# Substitution by substitution: a nanobody against a bacterial regulator

The target was a bacterial protein predicted to be a transcriptional regulator, or possibly one domain of it. The starting nanobody sat on a serine-rich helix and its flanking loops.

Target sequence: MITEFGKALRKLRIDRGEILKTMAEKLNMTSSYLSAIECGKRNIPSDLISKLASIYDLTEEEQEILSEARDKSLTSIEIELSTNNAFKRDLALQFARKFDDMDDELAEQILKFLNHNKEE

Starting nanobody: DVQLVESGGGLVQAGGSLGLSCAASGTISNDNDMGWYRQAPGKQREMVATSTTSGITSYADSAKGRFTISRDNAKNTVYLQMNSLKPEDTAVYYCNYAFLTDNDDLVEYWGQGTQVTVSS

Folding the sequences together gives this model.
Amino acid sequence: MITEFGKALRKLRIDRGEILKTMAEKLNMTSSYLSAIECGKRNIPSDLISKLASIYDLTEEEQEILSEARDKSLTSIEIELSTNNAFKRDLALQFARKFDDMDDELAEQILKFLNHNKEE
Amino acid sequence: DVQLVESGGGLVQAGGSLGLSCAASGTISNDNDMGWYRQAPGKQREMVATSTTSGITSYADSAKGRFTISRDNAKNTVYLQMNSLKPEDTAVYYCNYAFLTDNDDLVEYWGQGTQVTVSS
Repeated sequence: MITEFGKALRKLRIDRGEILKTMAEKLNMTSSYLSAIECGKRNIPSDLISKLASIYDLTEEEQEILSEARDKSLTSIEIELSTNNAFKRDLALQFARKFDDMDDELAEQILKFLNHNKEE
Repeated sequence: DVQLVESGGGLVQAGGSLGLSCAASGTISNDNDMGWYRQAPGKQREMVATSTTSGITSYADSAKGRFTISRDNAKNTVYLQMNSLKPEDTAVYYCNYAFLTDNDDLVEYWGQGTQVTVSS
């Protein structure tokens, strides 16, 4: 099953009249490896979007579309608790415990709070 | 079905060299990718090097300049020459055989793995 990131890559190829093999060659990877990334069987390399931006001269808007698709394709995240900050550690543990029971209204409120801080 | 037989692992001192081989047998596709992945304890399996049947190769950044992948298409065998080995190269090394169906769907097979240990 293709991920949201895989769909975004396929749309980019269609818009540029290109096939999967050619994109893989430009990225210096095998077609199988690129297909695995698109299907979520391999992790998306951290530099992949920047490489695509350079190769295809992507606009900031096009890069943001890919970044959003990558974020939607994540199935898990890992938070490192090495700081020993008691508030951040407790927040992370509470979030992990409550995540599956969190309804959409609460999640939306948390997102609004986090985005407000980003704007400031 | 495809069966993969790996060989060549072992214990080596830092700075040393090892060669790995992997022979594929069974129903071999005309256009396939073969390669080496590795997994250290507590880490995810990562790509090391891959090669197409046409001889196009790809390397992880950690392998570039030290490792060389090659293949013998007549024997359906892929080789990994590992030079200037470091303790962080210690891992189980897995052979991968992969191809795409007509619909760009990934089909892949894995070897059982061979241990490489690099002592300081």

All structures and binding outcomes here were computed, and no nanobody was made or tested. Numbering is sequential along each chain, not by an antibody scheme.

Initially, binder D33 hydrogen-bonded to target S32, while binder Y37 and M47 rested against target Y33. Binder E108 formed a salt bridge with target R42.

## 1. A98N

The A98N mutant showed poorer predicted binding than the start. In CDR3, A98 had only grazed target S32, and with asparagine the complex could not be modelled reliably. The larger side chain may have lacked room.

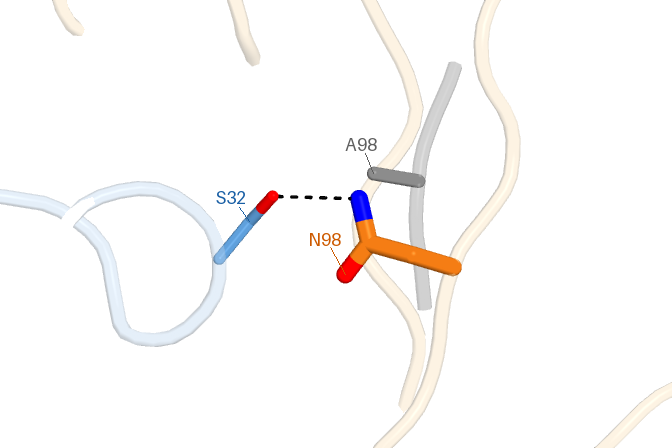
A98N near target S32, with the old side chain gray, the new one orange and the target blue. Dashes in these pictures mark polar contacts in a single prediction; only those that persist from model to model count as bonds in the text.

## 2. L106F

Relative to the start, L106F was predicted to bind about equally well. The CDR3 phenylalanine kept leucine's contacts with target S32 and A36 and also reached K41. However, hydrogen bonds from binder D33 to target S32 and binder Q44 to target N43 were lost, perhaps offsetting the extra packing. Leucine stayed.

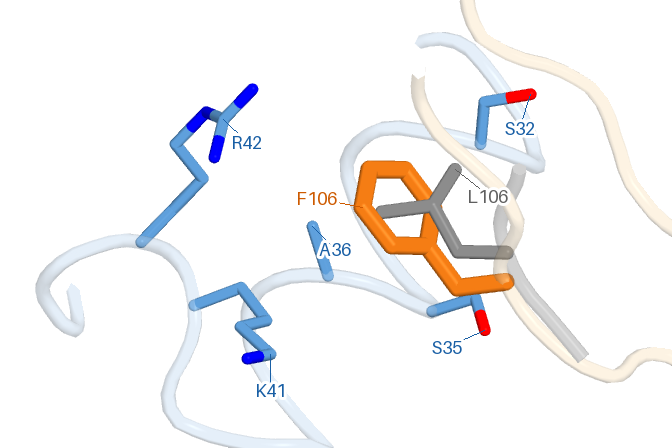
L106F with target S32, S35, A36, K41 and R42.

## 3. S51I + T52S + N103A

The computed verdict on S51I + T52S + N103A was improved binding, making it the best design so far. In CDR2, I51 newly brushed target T30, as position 52 did before and after. CDR3 position 103 had no consistent contact either way.

Elsewhere, binder D31 gained a salt bridge with target K21, while binder D104 lost a backbone hydrogen bond to target S35. The benefit may have been indirect, and no single substitution could be credited.

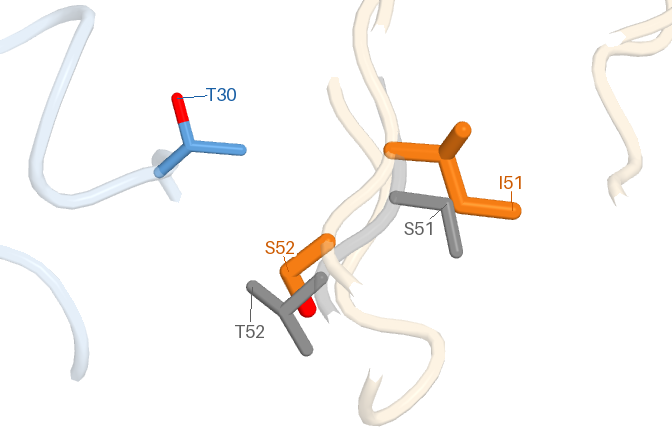
T52S and S51I beside target T30.

## 4. S29F + I51S + A98S + V107E

In the S29F + I51S + A98S + V107E mutant, predicted recognition was far poorer than in the best design so far. Binder S29 (CDR1) and V107 (CDR3) had lacked stable contacts, while I51 and A98 had only skimmed the target. Such sparse contacts did not explain why no credible complex emerged.

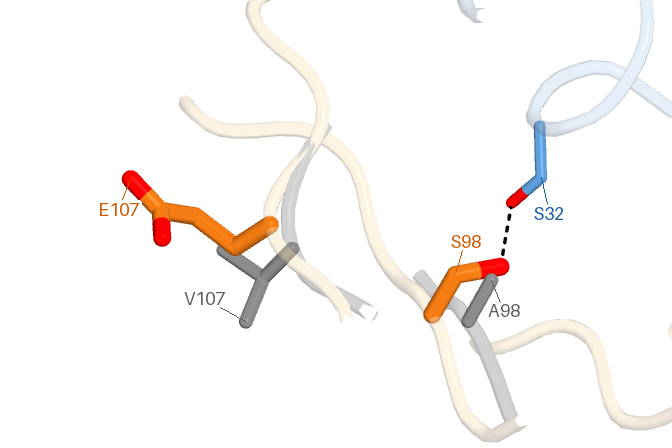
A98S and V107E with target S32.

## 5. D33E

The D33E mutant showed weaker modelled binding and was set aside. In CDR1, aspartate had hydrogen-bonded to both the backbone and side chain of target S32. Glutamate, one carbon longer, bonded to target T30 instead. Binder D31 also lost its salt bridge, and gains elsewhere, including one between binder D105 and target R10, apparently did not compensate.

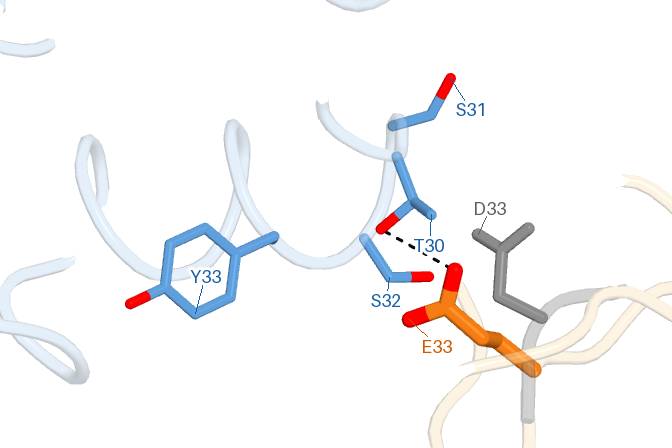
D33E with target T30, S31, S32 and Y33.

## 6. D33P + S52R + L106N

Against the best design so far, D33P + S52R + L106N was expected to bind far worse, and its placement was uncertain. Proline could not reproduce aspartate's hydrogen bonds to target S32, arginine added bulk near target T30, and asparagine replaced a hydrophobic contact with target S32 and A36. Any of these could have contributed.

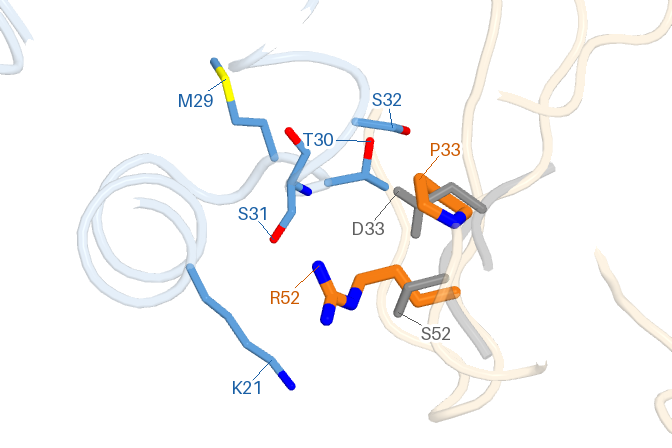
D33P and S52R laid onto the earlier design's pose, with target K21 and M29 through S32.

## 7. L100Q

For L100Q, the prediction was improved binding, and the substitution was carried forward. This CDR3 leucine had lain against target S31, S32 and S35. Glutamine instead hydrogen-bonded to the backbone of target K21, suggesting that an amide suited these polar surroundings better.

The nanobody also shifted. Binder D33 gained a hydrogen bond to the backbone of target S31, and binder D31 and M47 settled against target K21 and S32, respectively. Binder Y37 let go of target R42.

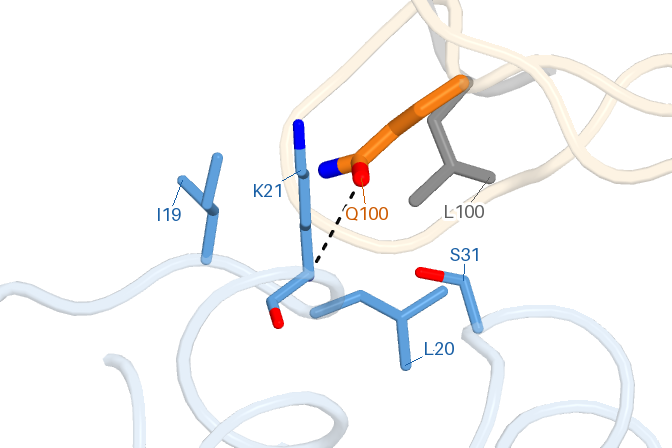
L100Q with target I19, L20, K21 and S31, the old binder laid onto the new pose.

## 8. D31R + S58I + A103P + L106Q

With D31R + S58I + A103P + L106Q, computed recognition fell far below that of mutant 7, and no dependable pose was found. Arginine reversed the charge facing target K21, and isoleucine replaced a CDR2 serine bonded to the backbone of target T30. Binder A103 had shared a backbone hydrogen bond with target L20, which proline could disrupt, while glutamine replaced leucine's hydrophobic contact with that residue. These possible harms could not be separated.

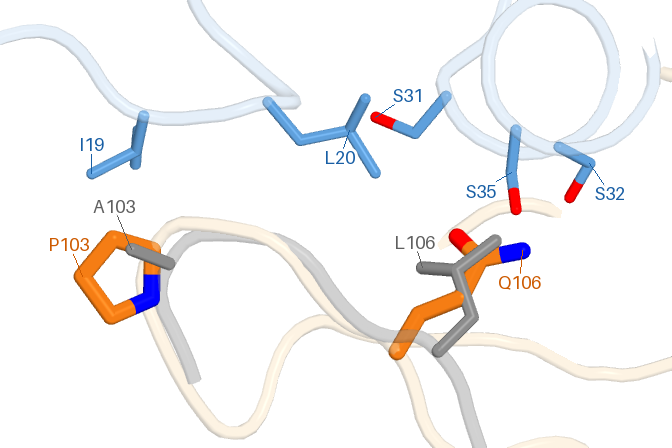
L106Q and A103P with target I19, L20, S31, S32 and S35.

## 9. N30T

The N30T mutant showed essentially unchanged predicted binding and was not retained. Neither residue at this CDR1 position engaged the target consistently.

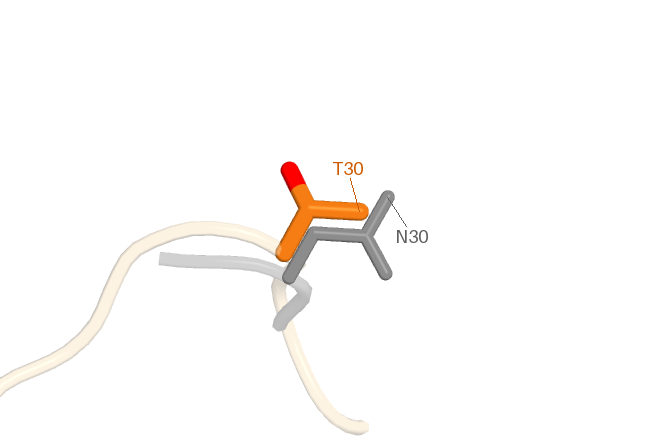
Binder substitution N30T, with no target residue close enough to draw.

## 10. S58T

Compared with the best design so far, S58T was predicted to bind worse. Threonine preserved serine's hydrogen bond to the backbone of target T30 and its contact with Y33, but binder M47 lost contact with target S32. The added methyl group may have disturbed a close fit.

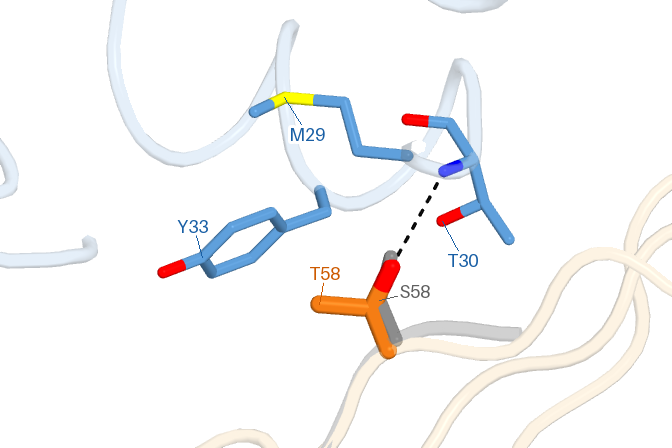
S58T with target M29, T30 and Y33.

## 11. D33E + A98S + F99L + V107E

The modelled result for D33E + A98S + F99L + V107E was better binding, and all four were kept. E33 retained aspartate's hydrogen bonds to target S31 and S32 and added one to the S31 side chain. S98 hydrogen-bonded to target S32, which alanine had merely grazed, and binder S58 gained a second bond to target T30. CDR3 positions 99 and 107 still made no lasting contact.

D33E alone had fared worse in mutant 5, and A98S and V107E had both appeared in mutant 4. The shifted pose or the different accompanying substitutions may explain the contrast.

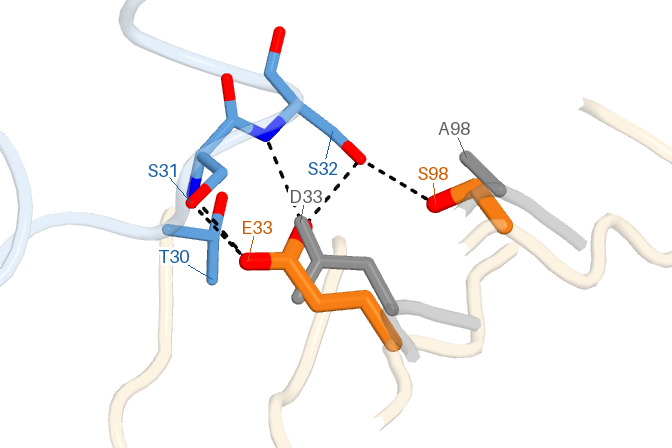
D33E and A98S with target T30, S31 and S32.

## 12. E33T + I56Y + T57G + D104Y

In the E33T + I56Y + T57G + D104Y mutant, expected recognition was far poorer than in mutant 11, with no reliable bound arrangement. It removed two carboxylates, one bonded to target S31 and S32 and the other paired with target R13. In CDR2, tyrosine added bulk against target E25, M29 and T30, while glycine may have loosened the loop. No individual cause was isolated.

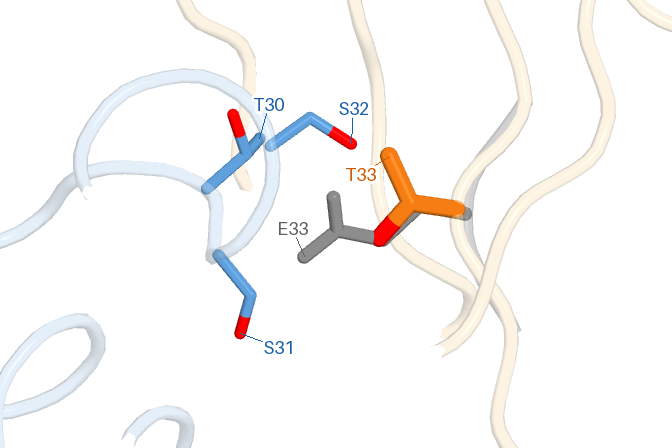
E33T laid onto the earlier design's pose, with target T30, S31 and S32.

## 13. S29T

The S29T mutant showed about the same computed binding, so serine remained. This CDR1 position had no persistent target contact before or after.

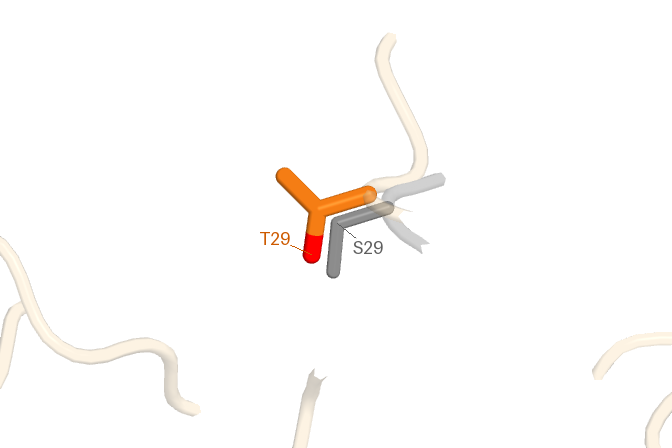
S29T, with no target residue near enough to show.

## 14. I56Q

Relative to the best design so far, I56Q was predicted to bind less well. Glutamine kept contact with target M29 and T30 and hydrogen-bonded to the N28 backbone, but lost isoleucine's contact with E25. The new bond may not have repaid the cost of stripping water from an amide.

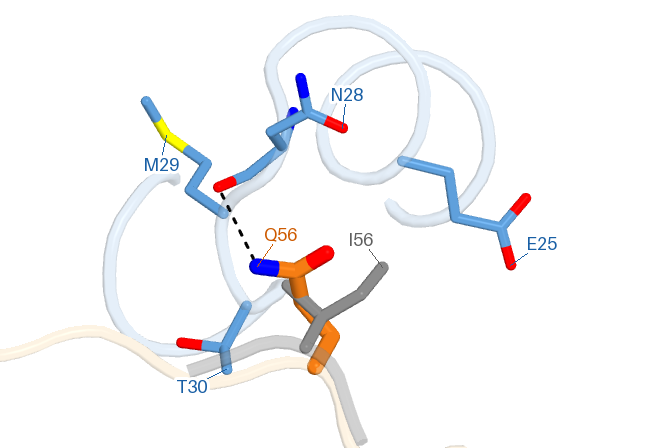
I56Q with target E25, N28, M29 and T30.

## 15. E33D + I56V + Y59R + D104K

The prediction for E33D + I56V + Y59R + D104K was much poorer binding. Aspartate lost the hydrogen bond to the target S31 side chain, and the smaller valine touched only target M29. Position 59 in CDR2 remained marginal. Lysine forfeited the salt bridge with target R13 and, despite a backbone bond to R10, put positive charge near both arginines. The losses plausibly added up.

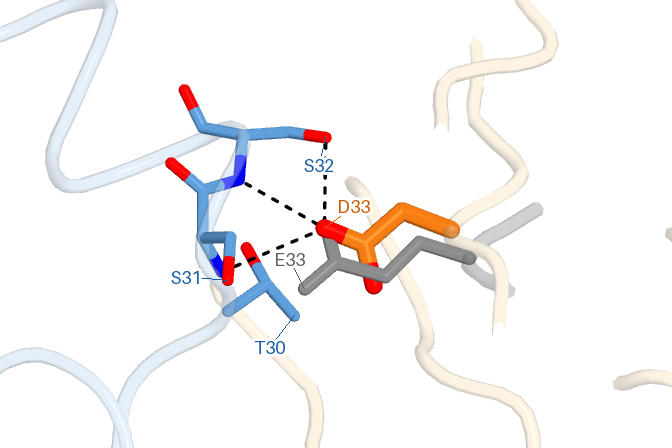
E33D with target T30, S31 and S32.

## 16. I56D + S58R + S98N + L106P

With I56D + S58R + S98N + L106P, predicted recognition was far poorer than in the best design so far, and no convincing complex formed in the model. Two hydrophobic packing residues were lost, and larger side chains replaced the serines bonded to target T30 and S32. The result echoed earlier setbacks at positions 56, 58 and 98 without singling one out.

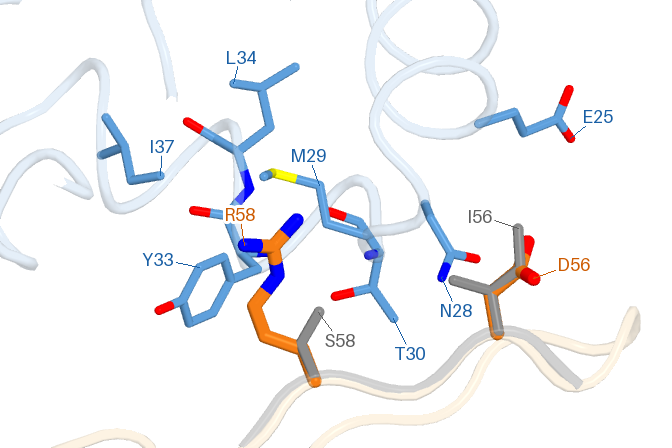
S58R and I56D laid onto the earlier design's pose, with target residues including E25, M29, T30 and Y33.

## What the predictions favored

Mutant 11 was the best overall, with far better predicted binding than the start. It carried D33E + S51I + T52S + A98S + F99L + L100Q + N103A + V107E.

Final sequence: DVQLVESGGGLVQAGGSLGLSCAASGTISNDNEMGWYRQAPGKQREMVATISTSGITSYADSAKGRFTISRDNAKNTVYLQMNSLKPEDTAVYYCNYSLQTDADDLEEYWGQGTQVTVSS

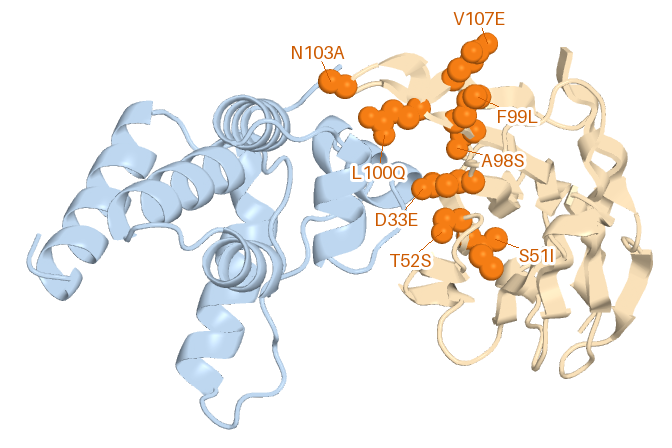
The final complex, with the target pale blue, the binder pale orange and side chains that differ from the start as orange spheres.

The predictions favored a hydrogen-bond network around target T30, S31 and S32, supplied by binder E33 and the small hydroxyl-bearing residues T50, S58 and S98. Glutamine at binder position 100, reaching the target K21 backbone, was the only improvement shown by a single substitution.

Around this center, hydrophobic binder residues provided packing: M47 against target Y33, I56 against M29, L106 against L20 and A103 against I19. Acidic binder residues D31, D104 and D105 paired with target K21, R13 and R10, respectively, although none was varied alone.

The predictions disfavored threonine at binder position 58, asparagine at 98 and glutamine at 56. Charge reversals and prolines at the interface also looked risky, but appeared only in combinations. Conservative substitutions at binder positions 29 and 30, outside the interface, offered no predicted gain.